# Side-chain changes in a minibinder against a Mor domain protein

The starting design was a helical minibinder of 91 residues, set against a bacterial Mor transcription activator domain-containing protein. All structures and effects on binding came from computational models, and none was measured.

Target sequence: MQEWLKDLAKEMTVDNLPESYQDIAQIIGIEATLQLSEYLGGSRFYFRKIDGLLMDKRDERIRAEFTGFNHIELARRYGLTETRIRDILQRKTRLTQCSLFRDGDED

Starting design: SKEERRRERLIEYMRKAIELLEKVLDEDDDEGLVDAAAFDIGVMSEEGNEELKAELYRIFQKYKKAGSAEERREAVEELKALAERTLKALQ

This is the structural model for those sequences.
Amino acid sequence: MQEWLKDLAKEMTVDNLPESYQDIAQIIGIEATLQLSEYLGGSRFYFRKIDGLLMDKRDERIRAEFTGFNHIELARRYGLTETRIRDILQRKTRLTQCSLFRDGDED
Amino acid sequence: SKEERRRERLIEYMRKAIELLEKVLDEDDDEGLVDAAAFDIGVMSEEGNEELKAELYRIFQKYKKAGSAEERREAVEELKALAERTLKALQ
């Protein structure tokens, strides 16, 4: 970001921003918000939901935290069904994708 | 009755756990199948059986901390024995 823009950003308050930017500035600060505008200006960017981005890491933690008997606690902690916990532990949910090698049957 | 249906459900979980563990013993050590079998045995913890919980935890930790394929196989056999004893007690 150009130096004169940084200087102007120091004088700004959240109320000086367009309404659509104000919630973002409350989260990351005014300067970072203006940097995003400079980087993305004139283009469209979609933030995926955080759980979708972190799903593989979440599943790793579930497997590491599993004691053999704490499935109800894990389901509550991660906001999942008990069936989903079992599938994560078995590594079953991605079976067709993981077997892209096209054996796909149960025989 | 409601109690009979619950017992039949638990029997089904124990049978499934045994099936998974037999597959692990017959083929290759598959951590996912062992984890799933432990889950199935662990459904018994919903019944408030603290002795089973403690034994399941000990055996499962033995599996997870095993330093060799032989030690892992021993833990899998212990898990299967736990499921078999539990199944017998339910019948």

The binder's second helix lay across the target's helical residues, with F39 against target H71, E82, I85, R86 and L89, and acidic side chains paired with target R86 and R91. Its third helix covered the target loop from F66 to F69. Each mutant was compared with the parent sequence, the best design up to that point. Changes always refer to binder residues.

## 1. Mutant E46A/F60Q

Binder E46, in helix 2, hydrogen-bonded to target H71, touched I72 and lay near the like-charged E82. Binder F60, in helix 3, rested on target F66, T67 and G68. The pair of changes was predicted to impair binding severely, and no reliable pose emerged. Losing either the hydrogen bond or the aromatic cover could have been responsible.

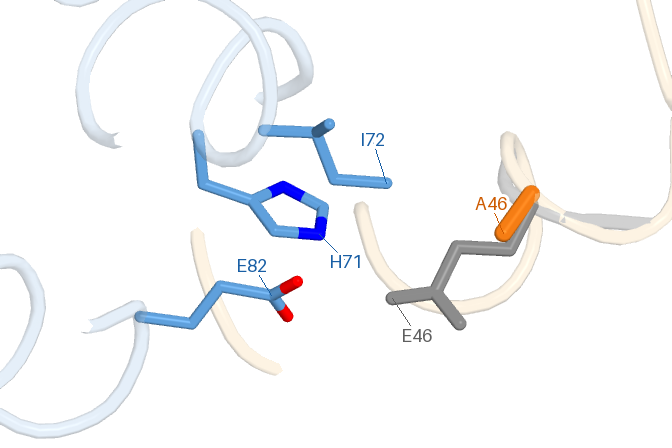
E46A laid onto the parent's pose beside target H71, I72 and E82, with the old side chain gray, the new one orange and target residues blue. In every panel, a dashed line is a polar contact in that particular model; a bond that most other predictions lack is treated as absent in the text.

## 2. Mutant E31W/G32Y/Y57S

In helix 2, binder E31 formed a salt bridge with target R91, and G32 grazed L89, Q90 and R91. Binder Y57, in helix 3, lay on target T67 and F69. Predicted binding was greatly impaired, leaving the arrangement uncertain. The large new rings may have crowded the target, while serine offered little to cover the loop.

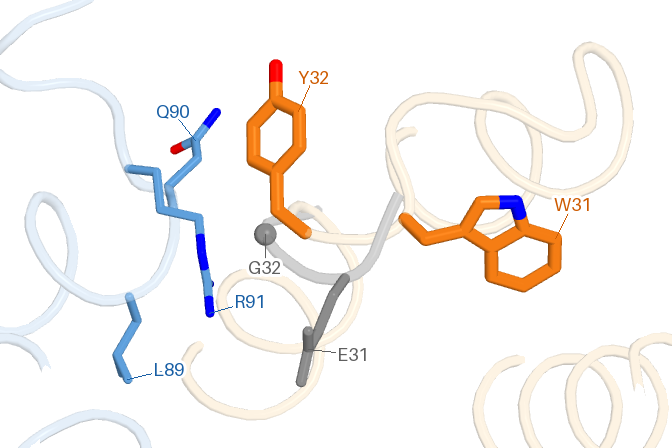
G32Y and E31W laid onto the parent's pose near target L89, Q90 and R91.

## 3. Mutant D40T/E46V

Binder D40, in helix 2, was paired with target R86, and binder E46 with target H71. Replacing both was predicted to impair binding sharply. The complex could not be modelled with confidence, perhaps because both polar links were gone, or because β-branched residues tend to suit helices poorly.

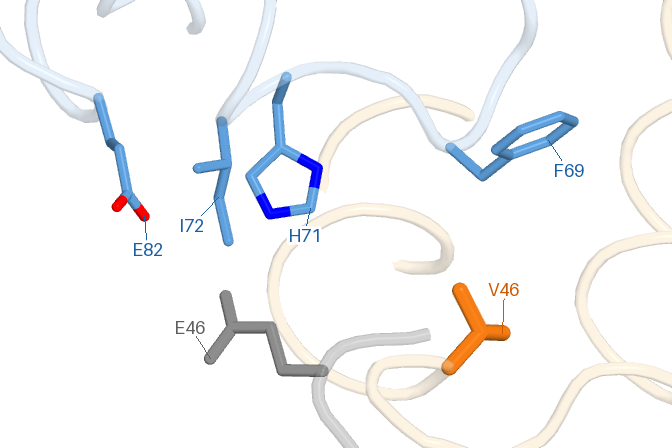
E46V laid onto the parent's pose near target F69, H71, I72 and E82.

## 4. Mutant V43K

Binder V43, in helix 2, only brushed target H71. Lysine was predicted to leave binding essentially unchanged, and the parent sequence was retained. It packed against H71 and formed a salt bridge with target E82, while binder L56 gained contact with target F69. The cost of desolvating and ordering a lysine may have offset these gains.

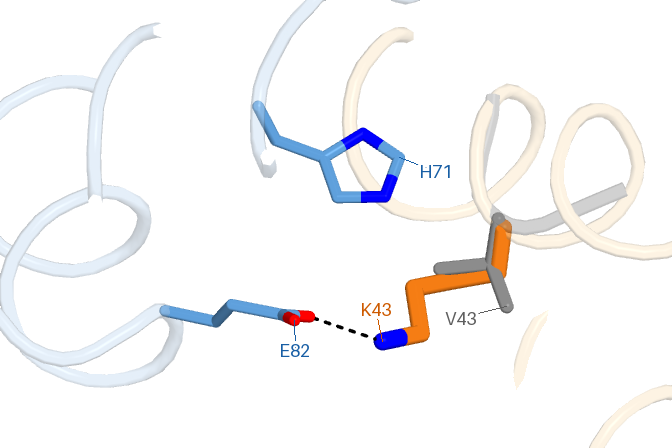
V43K beside target H71 and E82.

## 5. Mutant D35Y/Y57H

Binder D35, in helix 2, touched target L89 and paired with R91, while binder Y57 lay on target T67 and F69. These changes were predicted to improve binding, and the mutant became the parent sequence.

Y35 gave up the salt bridge but spread across target R63, F66 and L89. H57 kept tyrosine's contacts and added a hydrogen bond to the T67 backbone, and binder K64 bonded to the backbone of target A64 and F66. Broader packing plausibly outweighed the lost charge pair, although this mutant alone could not apportion the credit.

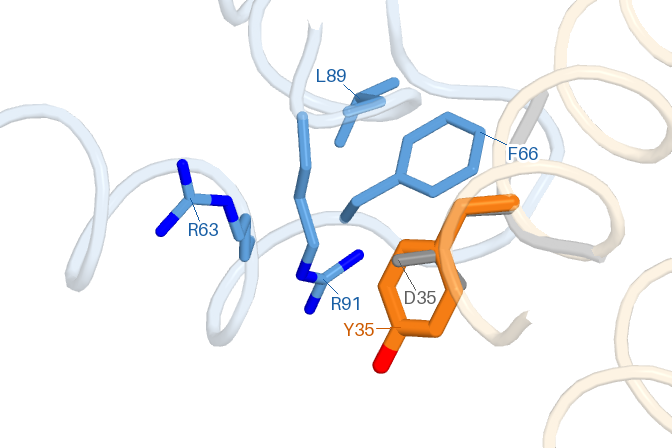
D35Y among target R63, F66, L89 and R91.

## 6. Mutant Y35L

The newly introduced Y35 spanned target R63, F66 and L89. Leucine in its place was predicted to impair binding. It still met R63 and L89 but missed F66, and binder K64 lost its bond to the F66 backbone. Hydrophobicity alone apparently did not replace the reach of the ring.

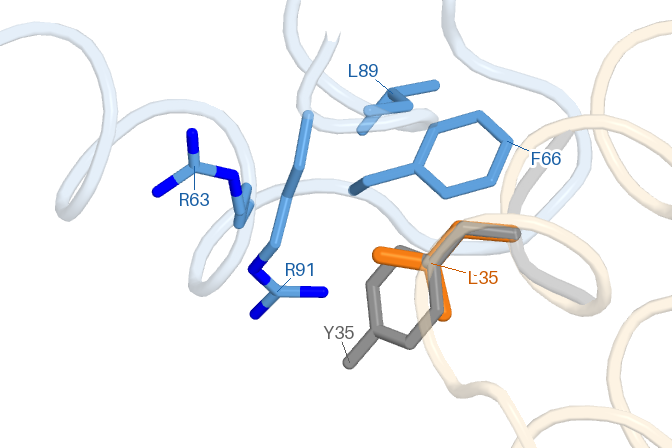
Y35L among target R63, F66, L89 and R91.

## 7. Mutant E31Q/A36Y/K53L

Binder E31 no longer had a steady partner. Binder A36, in helix 2, sat against target Q90, and K53, in helix 3, against target F69. The prediction for this combination was severely impaired binding, with no dependable pose. Tyrosine may have been too large for the space beside Q90, but its effect was not isolated.

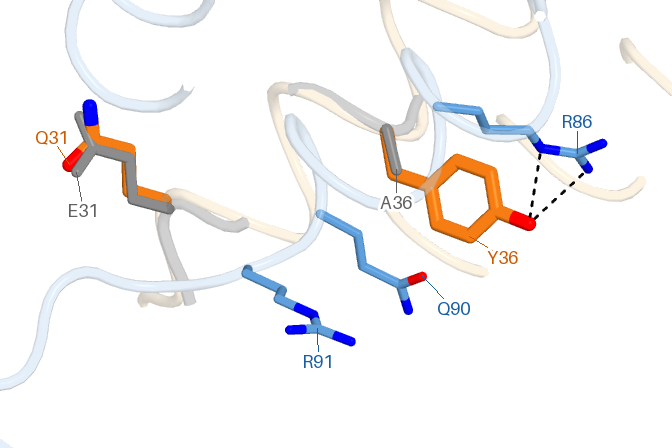
A36Y and E31Q near target R86, Q90 and R91.

## 8. Mutant F60I

Binder F60 covered target F66, T67 and G68. The change to isoleucine was predicted to impair binding. Only the T67 contact survived, and binder H57 lost its hydrogen bond to that residue's backbone. A flat ring probably fitted the loop better than a compact, branched side chain.

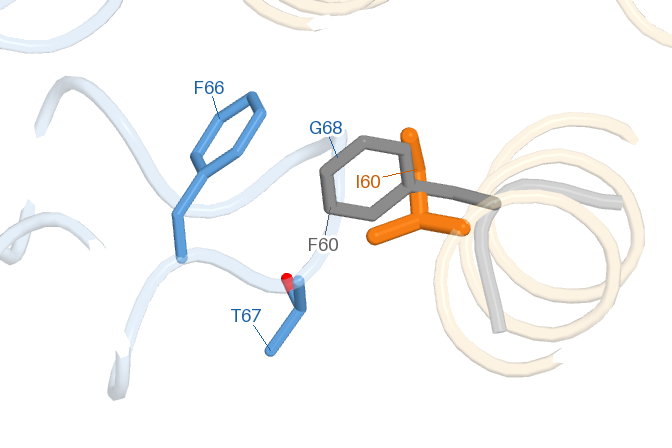
F60I beside target F66, T67 and G68.

## 9. Mutant G32A

Binder G32 made only glancing contact with target L89 and Q90. Adding a methyl group was predicted to impair binding greatly. Alanine pressed on target Q90 and R91, and binder D40 gained packing on target R86, whereas binder K64 lost its bond to the target F66 backbone. These contacts did not readily explain so large a penalty; the close approach here may have required glycine.

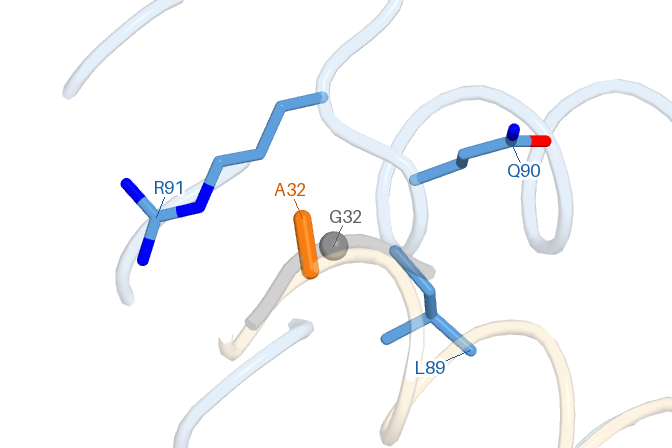
G32A beside target L89, Q90 and R91.

## 10. Mutant D40E/E46A

Binder D40 held the salt bridge to target R86, and binder E46 the hydrogen bond to target H71. Binding was predicted to be heavily impaired by the two changes, and the pose was unresolved. Keeping a negative charge at position 40 was thus insufficient in this pairing. The longer acid, the truncation at 46, or both could have been at fault.

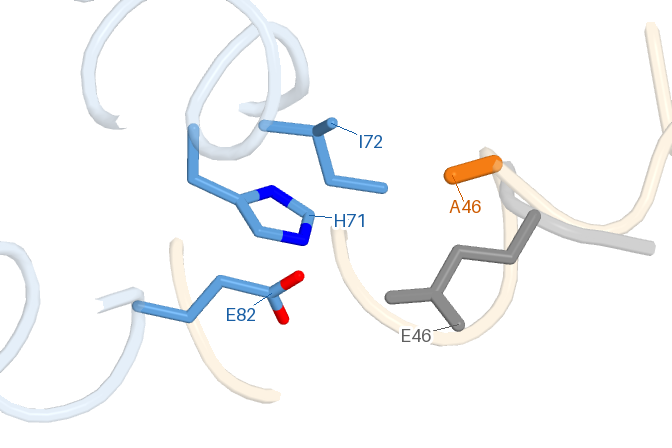
E46A near target H71, I72 and E82.

## 11. Mutant K16F/E31Y/D40L

Binder K16, in helix 1, lay near the similarly charged target R86, the partner of binder D40. Binder E31 had no stable contact. Together the changes were predicted to impair binding severely, and no credible complex was obtained. Any relief of repulsion may have been outweighed by leaving R86 without its acid.

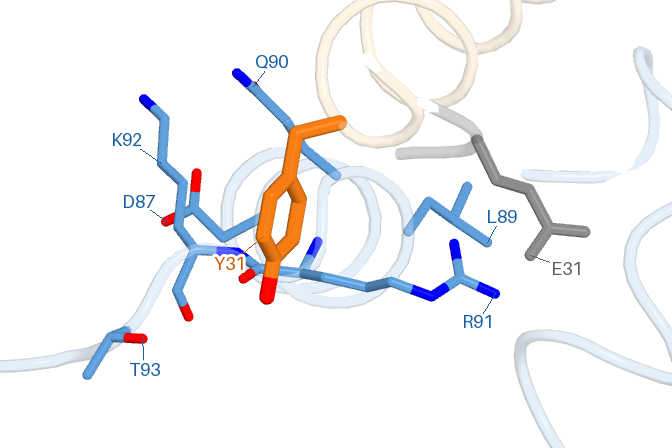
E31Y laid onto the parent's pose near target L89, Q90 and R91.

## 12. Mutant Y35S

Here serine replaced the ring that lay across target R63, F66 and L89. Impaired binding was predicted. S35 reached only L89, and binder S45 and K64 lost their hydrogen bonds to the target backbone, although binder L56 gained contact with target F69. As with leucine, the result suggested that this position needed a side chain able to reach F66.

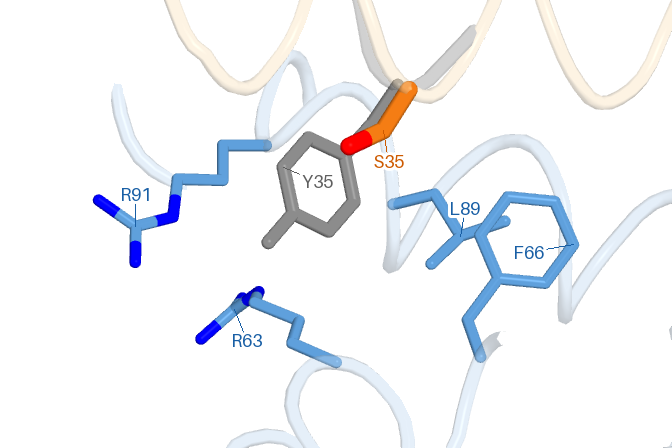
Y35S among target R63, F66, L89 and R91.

## 13. Mutant A38E/F60Y

Binder A38, in helix 2, touched target F66, as did binder F60, which also covered T67 and G68. This mutant was predicted to impair binding drastically and gave no trustworthy pose. Burying a carboxylate against F66 would be costly, though the added hydroxyl at position 60 may also have interfered.

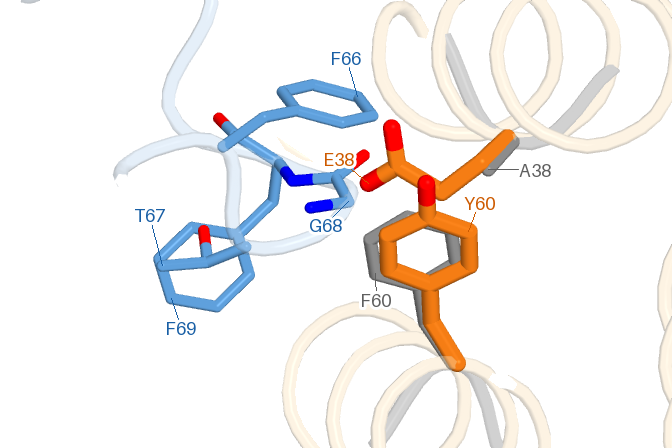
F60Y and A38E laid onto the parent's pose beside target F66, T67, G68 and F69.

## 14. Mutant F39V

Binder F39 sat centrally against target H71, E82, I85, R86 and L89. With valine there, predicted binding was greatly impaired. V39 touched F66, H71 and R86 but lost E82, I85 and L89. The hydrogen bonds from binder S45 to the target F69 backbone and from binder E46 to target H71 also disappeared, suggesting that the ring both filled the site and positioned the helix.

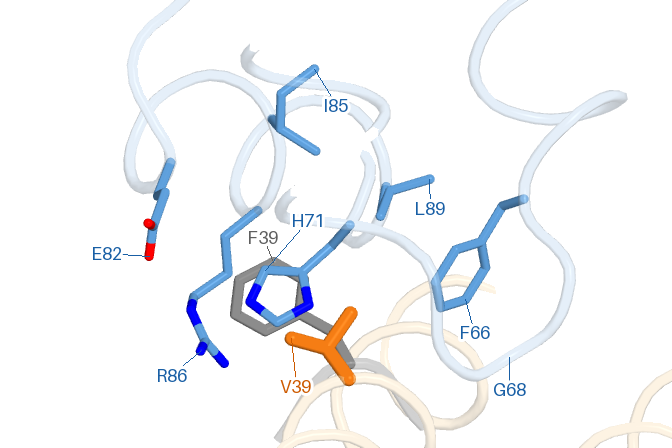
V39 in place of F39, among target F66, H71, E82, I85, R86 and L89.

## 15. Mutant F39M/V43Y

Binder F39 filled the central site, and V43 skimmed target H71 one turn away. Changing both was predicted to impair binding, though less drastically than F39V. M39 contacted target F66, H71, E82, R86 and L89 but missed I85, while Y43 packed on H71 and hydrogen-bonded to E82. The bonds from binder S45 and E46 were again lost, so methionine was probably an incomplete substitute for the ring.

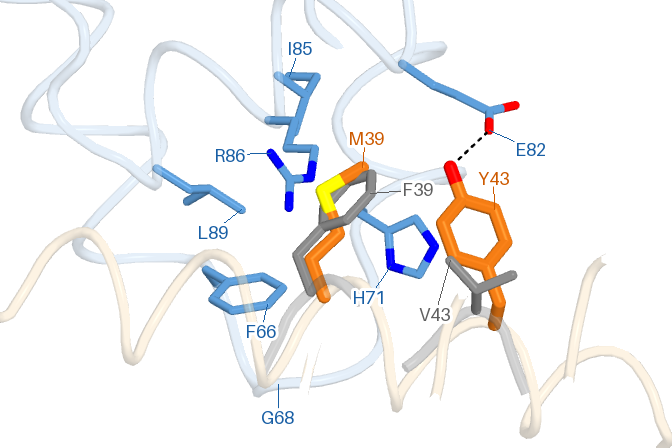
F39M and V43Y near target H71, E82, I85, R86 and L89.

## 16. Mutant A38T

Binder A38 rested against target F66. Threonine was predicted to improve binding and was carried forward. It kept F66 and also reached target G68, presumably filling a small gap without introducing a charge. Binder F60 lost contact with G68, and binder K64 lost its bonds to the target backbone, which were therefore apparently dispensable.

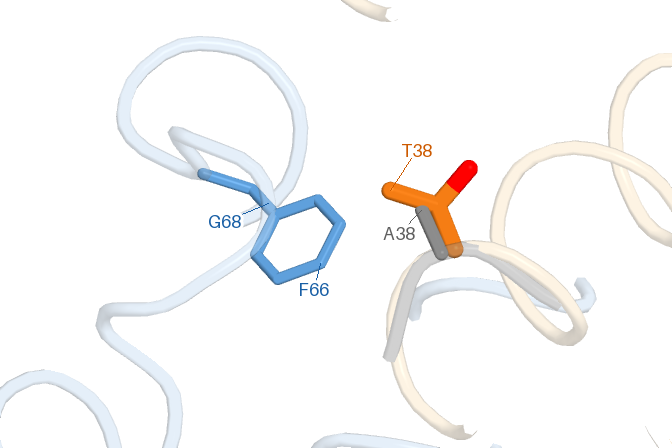
A38T beside target F66 and G68.

## 17. Mutant K16Q/V43K/L52F

Binder K16 lay near the positive charge of target R86, V43 grazed target H71, and L52, in helix 3, made no steady target contact. The combination was predicted to improve binding, and all three changes entered the parent sequence.

The neutral Q16 only brushed R86, and K43 again packed on H71 and paired with target E82. F52 remained off the interface, and binder S45 lost its bond to the target F69 backbone. Since V43K alone had made little difference earlier, relief of repulsion or altered packing within the binder may have contributed, but neither was tested separately.

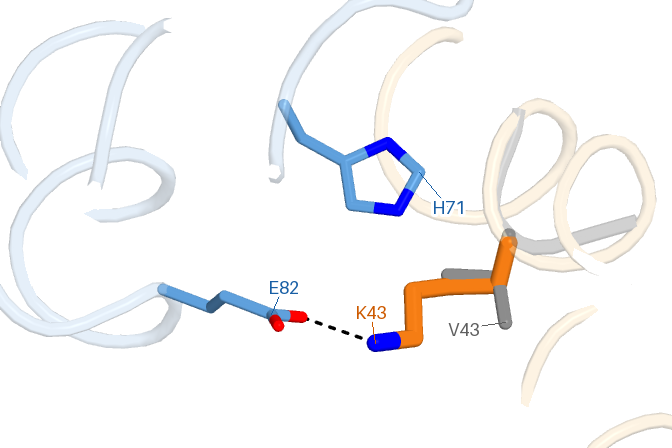
V43K beside target H71 and E82.

## 18. Mutant E46M

Binder E46 still hydrogen-bonded to target H71 and touched I72, close to the acidic E82. Methionine was predicted to impair binding. It retained only the I72 contact, which suggested that the hydrogen bond was worth more than removal of the like charge. This agreed with the earlier combinations containing alanine or valine here.

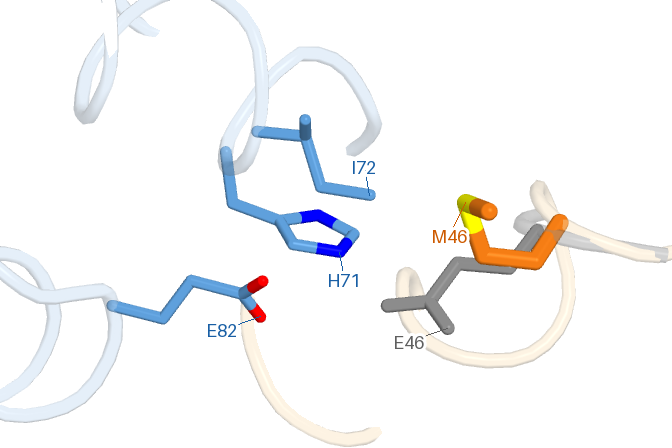
E46M near target H71, I72 and E82.

## 19. Mutant H57Y

Binder H57 packed on target T67 and F69 and bonded to the T67 backbone. Restoring tyrosine had no appreciable effect on predicted binding, so histidine was kept. Y57 preserved the packing without the hydrogen bond. Either ring seemed adequate, which pointed to D35Y as the likelier source of the gain in mutant 5.

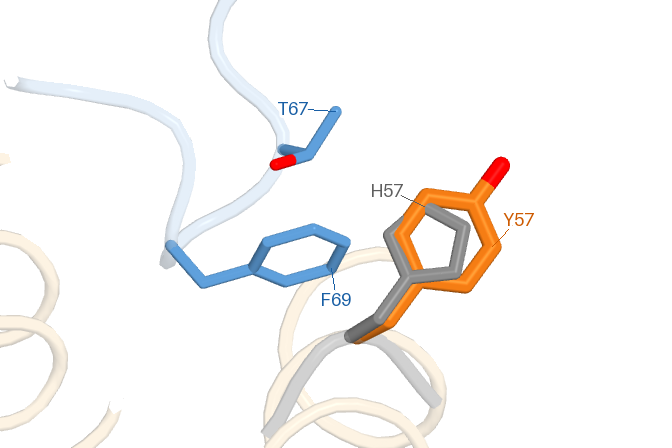
H57Y beside target T67 and F69.

## The final design and the target's preferences

The best design was mutant 17, which differed from the start by K16Q/D35Y/A38T/V43K/L52F/Y57H. It was predicted to improve binding greatly over the starting design, and its interface was modelled with confidence.

Final design: SKEERRRERLIEYMRQAIELLEKVLDEDDDEGLVYAATFDIGKMSEEGNEEFKAELHRIFQKYKKAGSAEERREAVEELKALAERTLKALQ

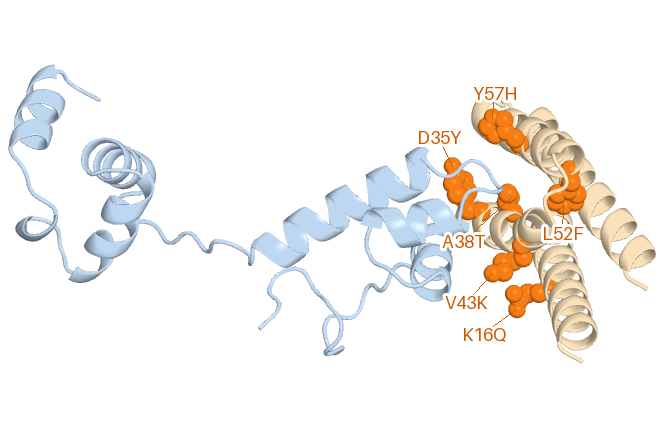
The final complex, with the target pale blue, the binder pale orange and side chains that differ from the start as orange spheres.

The predictions favored aromatic side chains at the binder's main packing positions: phenylalanine at 39 against target H71, E82, I85, R86 and L89, tyrosine at 35 across target R63, F66 and L89, and phenylalanine at 60 on the target loop. Histidine or tyrosine served at 57, and threonine outperformed alanine at 38 beside target F66 and G68.

Among the binder's polar positions, the models favored glutamate at 46 for its bond to target H71. They also supported keeping aspartate at 40 opposite target R86, although it was only changed in combinations. Lysine at 43 and glutamine at 16 suited the neighboring target charges, but showed a predicted benefit only together and with F52.

The predictions argued against replacing the rings at binder positions 35, 39 and 60 with non-aromatic side chains, and against even a methyl group in place of G32, beside target L89 and Q90. Less certainly, they disfavored bulk at 36 and a negative charge at 38.